# Reading a minibinder's interface with a PRC-barrel-like protein

The starting design is a 72-residue minibinder that lays a strand and two helices against a PRC-barrel-like protein from Propionibacterium.

Target sequence: MSEHGDHGGRDEGTAPGKALAGARVMDESGVLIGRALGFWQDEDTGVLTFVGVRDGVLGSRRHLIPLAAAEIGYERIDVPYSRSQVMASPAFEAGRAVLDEDEAAVCVHYGLTSPTPWLE

Starting design: GDRIKIELELDPENREFIRILFDVRRNGYRKGAIKKAISKLRELAKKTDDPEFKKRVKNAIKYLEKLERKRR

Backbone model:
Amino acid sequence: MSEHGDHGGRDEGTAPGKALAGARVMDESGVLIGRALGFWQDEDTGVLTFVGVRDGVLGSRRHLIPLAAAEIGYERIDVPYSRSQVMASPAFEAGRAVLDEDEAAVCVHYGLTSPTPWLE
Amino acid sequence: GDRIKIELELDPENREFIRILFDVRRNGYRKGAIKKAISKLRELAKKTDDPEFKKRVKNAIKYLEKLERKRR
């Protein structure tokens, strides 16, 4: 477990396919929101639209954080939202498909028209 | 648009797919980075026997090709 201290970004600390799974998702003030538990993809464009973080300690549900304004690092994702704003957003069961109305609810919460402006 | 967003399972193929997509994004979707990502995605599509995964990769290639035409 690498939680006992930040590993200083060494090349050997990242396995193939692991770099962004489990990445730290940091809020607008640099406070940890949670680890990335999954990414949601638009099937038609391949664009990654949301990153999921756990809802609370015991929850199986995920808060979906829009990636449109996120800064994507190698093991870190910085989002321009507060941790409390994220935790107040709608939460969804893991593995559940995100329908248009679900996406709209998340976008309304964050004041967005789309989670990925590059999708047009 | 009535597009469903699906959660990618974090198996090795999806992890590689995600890495390629985030790498091009991290590079600001510059034309050269897009070309490199398309090349890697084409190789990834050839390696898999999963038709649903292959389809998603090919859709991403099509989208990146459209985006490339909009870049300088």

The binder's first strand pairs with the target's backbone at Phe39, Gln41 and Val98. Its first helix covers a hydrophobic patch formed by the target's Phe39, Leu48, Leu67 and Ile72, while its third helix meets the target's loop from Glu43 to Val47. Every structure and outcome here is computed, and none comes from a lab measurement.

Each round makes one or two replacements in the working design, the best version so far.

## The helical face

Q: Binder Arg25 hydrogen-bonds to the target's backbone at Leu67, Ala68 and Ala70, and binder Tyr63 touches the target's Thr45, Val47 and Leu119. If R25W and Y63F were made, would predicted binding suffer?

A: Yes, predicted binding would suffer. Phe63 keeps the same neighbors, but Trp25 only rests on the target's Leu67. The lost hydrogen bonds are the likelier cost, since arginine is well suited to reaching exposed backbone carbonyls, though neither replacement is tested alone.

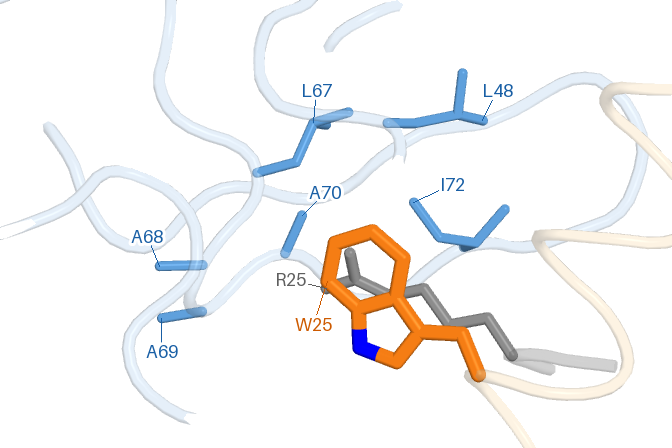
R25W near the target's Leu67, Ala68, Ala70 and Ile72, with the old side chain gray, the new one orange and target residues blue. The close-ups each come from a single predicted structure, whose polar contacts are dashed; a bond that most other predictions lack is treated as absent in the text.

Q: Binder Phe22 sits on the hydrophobic patch, and binder Arg26 lies against the target's Ile72 and Tyr74. With F22A and R26Q, would predicted binding get stronger?

A: No, it is predicted to weaken instead. Ala22 reaches only the target's Ile72, while Gln26 touches Glu71 and bonds to the Ile72 backbone. That new bond probably cannot make up for the missing ring.

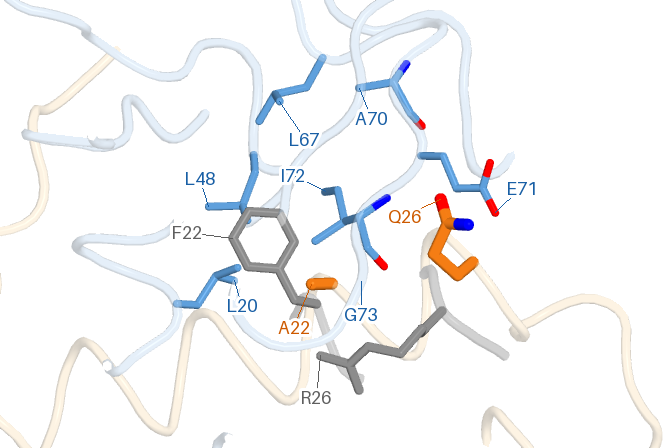
F22A and R26Q beside the target's Leu48, Leu67, Glu71 and Ile72.

Q: Binder Arg15 bonds to the backbone of the target's Gly17, and binder Ala60 grazes the target's Thr45 and Gly46. What do R15F and A60D do to modelled binding?

A: They impair modelled binding. Phe15 finds no lasting partner, Asp60 touches the target's Gly46, and binder Asn59 loses its bond to the target's Glu43 backbone. Either the lost bonds or an extra negative charge beside this acidic loop could be responsible.

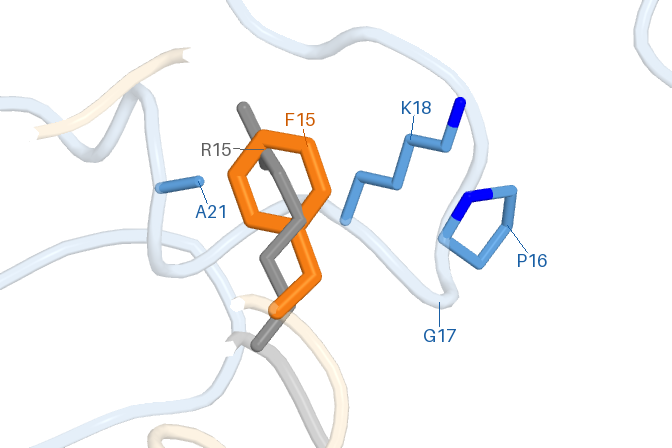
R15F near the target's Pro16, Gly17, Lys18 and Ala21.

Q: Binder Gly1 brushes the target's Asp100, and binder Arg26 leans on the target's Ile72 and Tyr74. May I ask whether G1K and R26F reduce the predicted hold?

A: Yes, the predicted hold is reduced. Lys1 also only brushes Asp100, and Phe26 keeps Ile72 but loses Tyr74. A long, flexible side chain may follow this target loop better than a rigid ring.

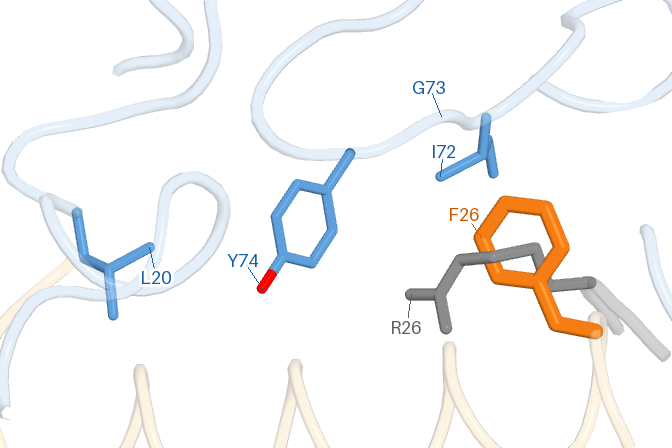
R26F beside the target's Ile72, Gly73 and Tyr74.

Q: Binder Gly1 is at the fringe near the target's Asp100, while binder Phe22 covers the target's Phe39, Leu48, Leu67 and Ile72. Would G1M and F22Y hurt predicted binding?

A: Yes, predicted binding would suffer badly. The binder can no longer be placed with confidence, so there are no new contacts to interpret. Burying a hydroxyl among greasy side chains is a plausible penalty, but Met1 cannot be ruled out.

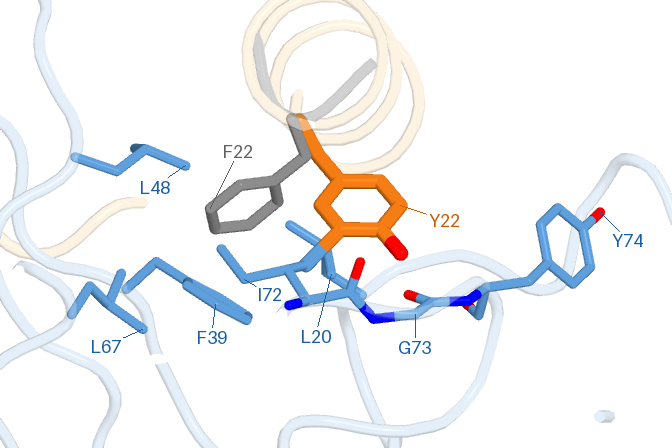
F22Y with the target's Phe39, Leu48, Leu67 and Ile72.

Q: Binder Asp23, on the first helix, makes no consistent contact with the target. Would D23E make predicted binding stronger?

A: Yes, it would get stronger in the prediction, and D23E joins the working design. Glu23 also stays clear of the target, although binder Ile4 now touches the target's Glu43. The contacts offer little explanation; glutamate's greater preference for helices may help.

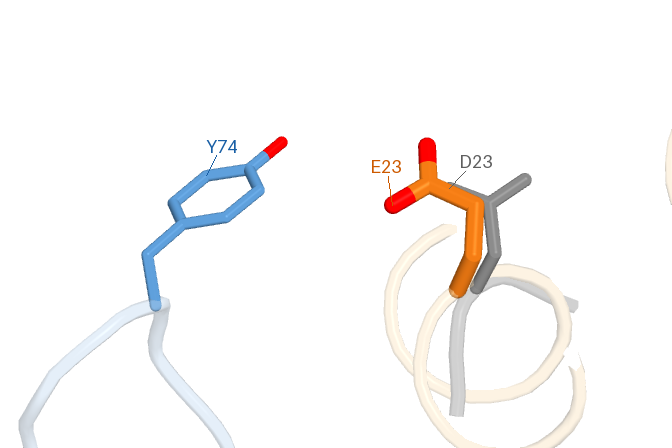
D23E with the target's Tyr74.

## The N-terminal strand and surrounding contacts

Q: Binder Gly1 now has no regular partner. Binder Lys5 lies among the target's Trp40, Gln41, Thr49 and Val98, forming salt bridges with Asp42 and Glu103. What do G1S and K5F do to modelled binding?

A: They enhance modelled binding, and both enter the working design. Ser1 bonds to the backbone of the target's Asp100. Phe5 gives up the salt bridges but reaches the target's Phe50 and keeps the backbone pairing with Val98. A ring may fill this site better, though Ser1 could share the credit.

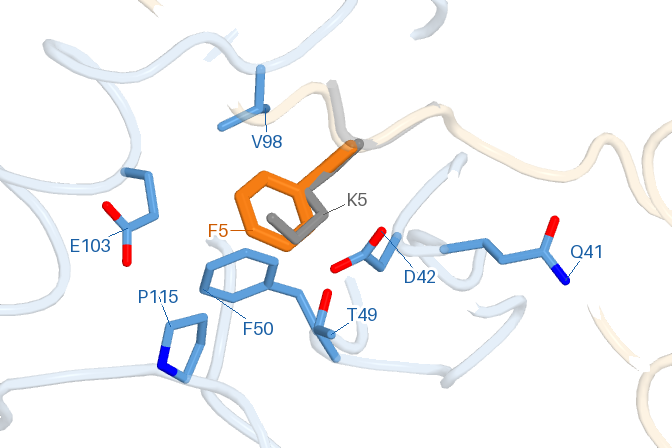
K5F among the target's Asp42, Thr49, Phe50, Val98 and Glu103.

Q: Binder Arg15 rests against the target's Gly17. If you don't mind my asking, does R15E loosen the predicted hold?

A: Yes, the predicted hold is looser. Glu15 touches the target's Leu20 instead. Farther away, binder Arg3 loses a bond to the target's Thr116, and binder Phe5 slips off the target's Phe50. Reversing the charge on a largely acidic target may contribute, but the cause is unclear.

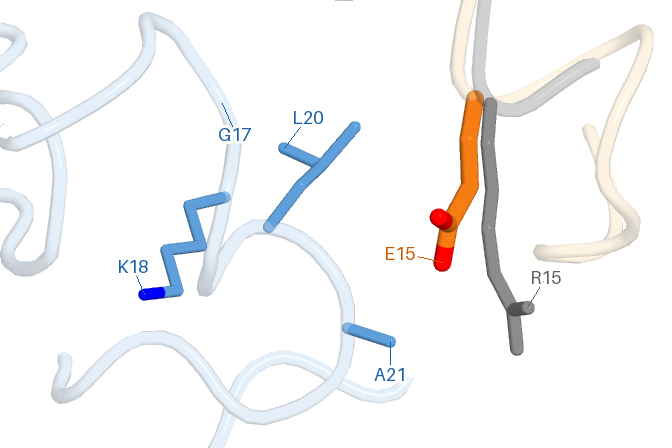
R15E near the target's Gly17, Lys18, Leu20 and Ala21.

Q: Binder Asp2 makes a backbone hydrogen bond with the target's Asp100, and binder Asn59 bonds to the target's Glu43 backbone. If D2I and N59R were made, would predicted binding suffer?

A: Yes, it is predicted to suffer severely. Ile2 hardly reaches Asp100, Arg59 keeps the Glu43 bond, and binder Phe17 leaves the target's Gln41. A loosened N-terminus or the bulkier arginine might be responsible.

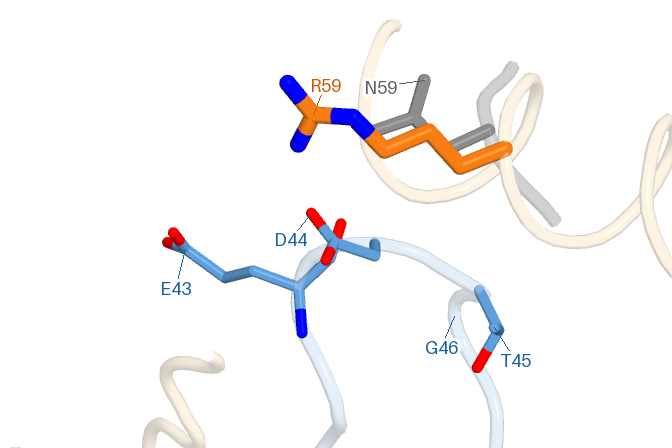
N59R beside the target's Glu43, Asp44, Thr45 and Gly46.

Q: Binder Phe22 covers the hydrophobic patch, now including the target's Leu20, and binder Ala60 skims the target's Thr45 and Gly46. With F22L and A60P, would predicted binding get stronger?

A: No, predicted binding would weaken. Leu22 misses the target's Leu67, Pro60 touches its Gly46, and binder Tyr29 leaves its Leu119. Leucine may underfill the patch, and proline may distort the third helix.

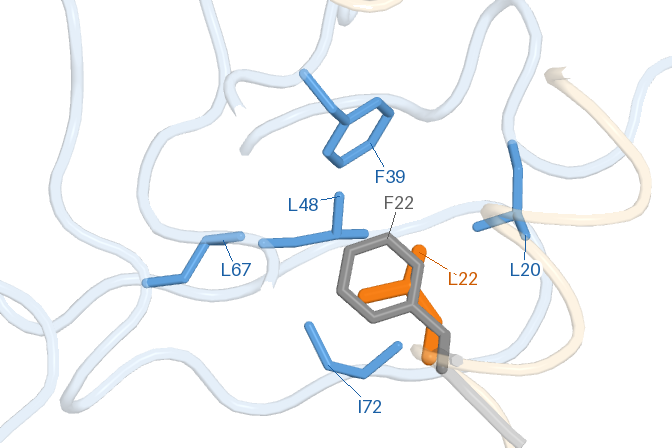
F22L against the target's Leu20, Phe39, Leu48, Leu67 and Ile72.

Q: Binder Arg3 forms a salt bridge with the target's Asp42 and bonds to its Asp100 and Thr116. Binder Phe5 sits among the target's Thr49, Phe50, Val98 and Glu103. What do R3K and F5Y do to modelled binding?

A: They enhance modelled binding, and the working design takes both. Lys3 keeps the Asp42 and Asp100 interactions but drops Thr116. Tyr5 retains the ring's packing, adds the target's Trp40 and hydrogen-bonds to its Glu103. Tyrosine seems to suit a site that mixes hydrophobic surface with acidic groups.

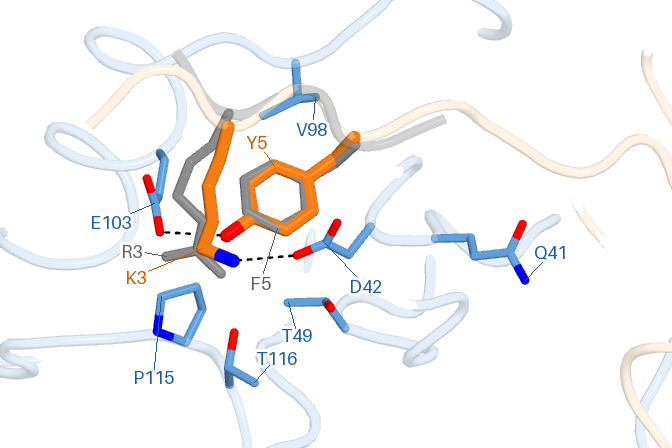
F5Y and R3K near the target's Asp42, Val98, Glu103 and Thr116.

Q: Binder Tyr5 fills that site and bonds to the target's Glu103, while binder Tyr63 lies on the target's Thr45, Val47 and Leu119. Might I ask whether Y5E and Y63T reduce the predicted hold?

A: Yes, the predicted hold is greatly reduced, and the binder shifts position. Glu5 keeps only the target's Trp40 and gains a bond to its Gly95 backbone. Thr63 bonds to the target's Thr45 backbone but loses the ring's packing. Removing both rings probably costs a lot, and the target's Asp42 and Glu103 may repel glutamate.

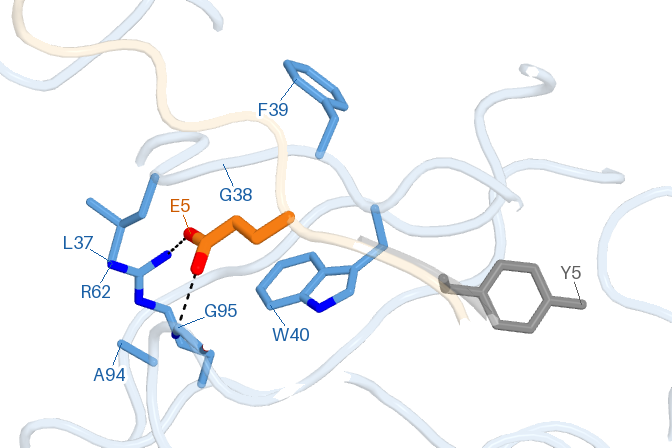
Y5E near the target's Trp40, Arg62 and Gly95, with the old binder laid onto the new pose.

Q: Binder Tyr5 nestles between the target's Trp40, Phe50 and Val98, with a hydrogen bond to Glu103. If Y5F alone were made, would predicted binding suffer?

A: Yes, predicted binding would suffer. Phe5 keeps all the packing and the backbone pairing, losing only the bond to Glu103. This clean comparison suggests that the hydroxyl itself is useful.

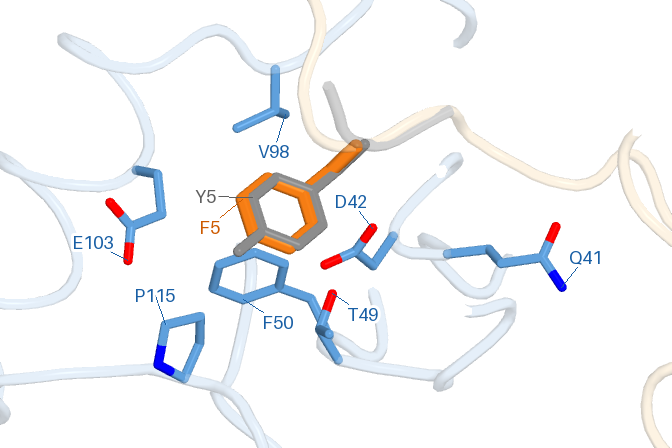
Y5F among the target's Thr49, Phe50, Val98 and Glu103.

Q: Binder Tyr5 bonds to the target's Glu103, and binder Asn59 to the target's Glu43 backbone. Would Y5F together with N59R strengthen predicted binding?

A: No, it is predicted to weaken sharply. Phe5 loses the Glu103 bond and contact with the target's Trp40, while Arg59 keeps its bond and also leans on Glu43. The drop exceeds that of Y5F alone, which implicates Arg59, although its contacts do not show why.

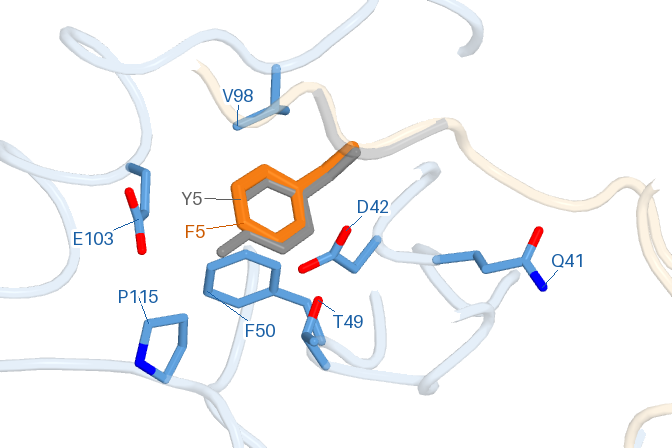
Y5F, from the variant that also carries N59R, beside the target's Asp42, Val98 and Glu103.

## The first helix and the strand beside it

Q: Binder Arg15 now touches the target's Ala21, and binder Ile18 lies on the target's Phe39 and Leu48. What do R15E and I18V do to modelled binding?

A: They leave modelled binding about the same, and neither is kept. Glu15 touches the target's Leu20 and bonds to its Ala21 backbone. Val18 keeps both partners and adds Leu20. These gains may offset the earlier cost of R15E, but the working design has also changed since that round.

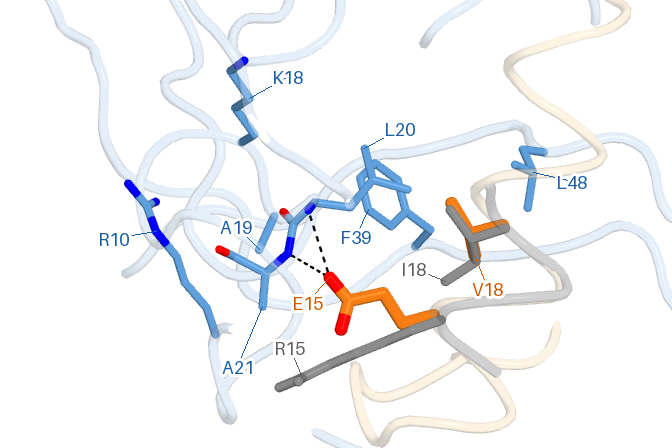
R15E and I18V near the target's Leu20, Ala21, Phe39 and Leu48.

Q: Binder Glu7 touches the target's Trp40 and bonds to its Gly95 backbone, and binder Leu21 rests on the target's Leu48. May I ask whether E7Y and L21N reduce the predicted hold?

A: Yes, the predicted hold falls steeply, and no reliable placement of the binder emerges. Polar asparagine may suit the hydrophobic patch poorly, or tyrosine may crowd the strand; this round cannot separate the two.

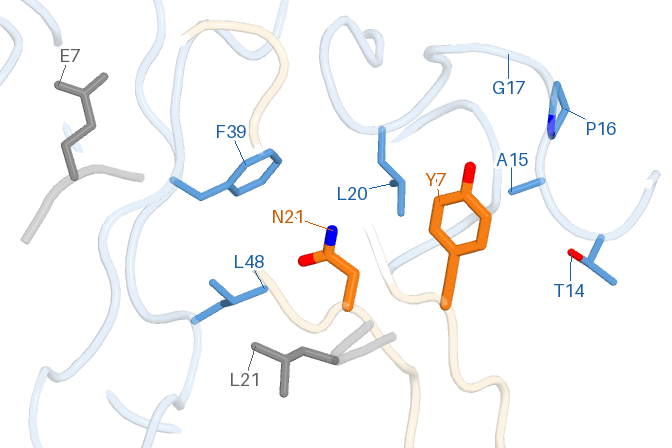
E7Y and L21N with the target's Leu20, Phe39 and Leu48, the variant laid onto the earlier design's pose.

## The whole interface

The best design overall carries G1S, R3K, K5Y and D23E. Its modelled interface is confident, and it is predicted to bind far better than the starting design.

Final design: SDKIYIELELDPENREFIRILFEVRRNGYRKGAIKKAISKLRELAKKTDDPEFKKRVKNAIKYLEKLERKRR

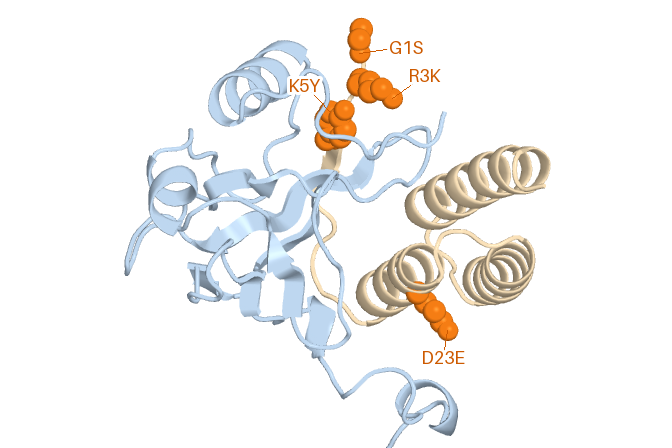
The final complex, with the target pale blue, the binder pale orange and side chains that differ from the start as orange spheres.

The predictions favor a binder strand that pairs with the target's backbone and presents tyrosine at position 5, packing against Trp40, Phe50 and Val98 while bonding to Glu103. Nearby, a positive side chain at binder position 3 meets the target's Asp42. Helix-friendly glutamate is preferred to aspartate at position 23.

On the binder's first helix, they favor phenylalanine at position 22, flanked by hydrophobic residues at 18 and 21, with arginines at 25 and 26 reaching the target's backbone. On the third helix, they favor compact Asn59 and an aromatic ring at 63. Much of this evidence comes from paired replacements, so individual preferences remain tentative.

The predictions argue against shrinking binder Phe22, adding polar groups over the hydrophobic patch, replacing the helix arginines with rings, or placing acid at position 5, arginine at 59, or aspartate or proline at 60.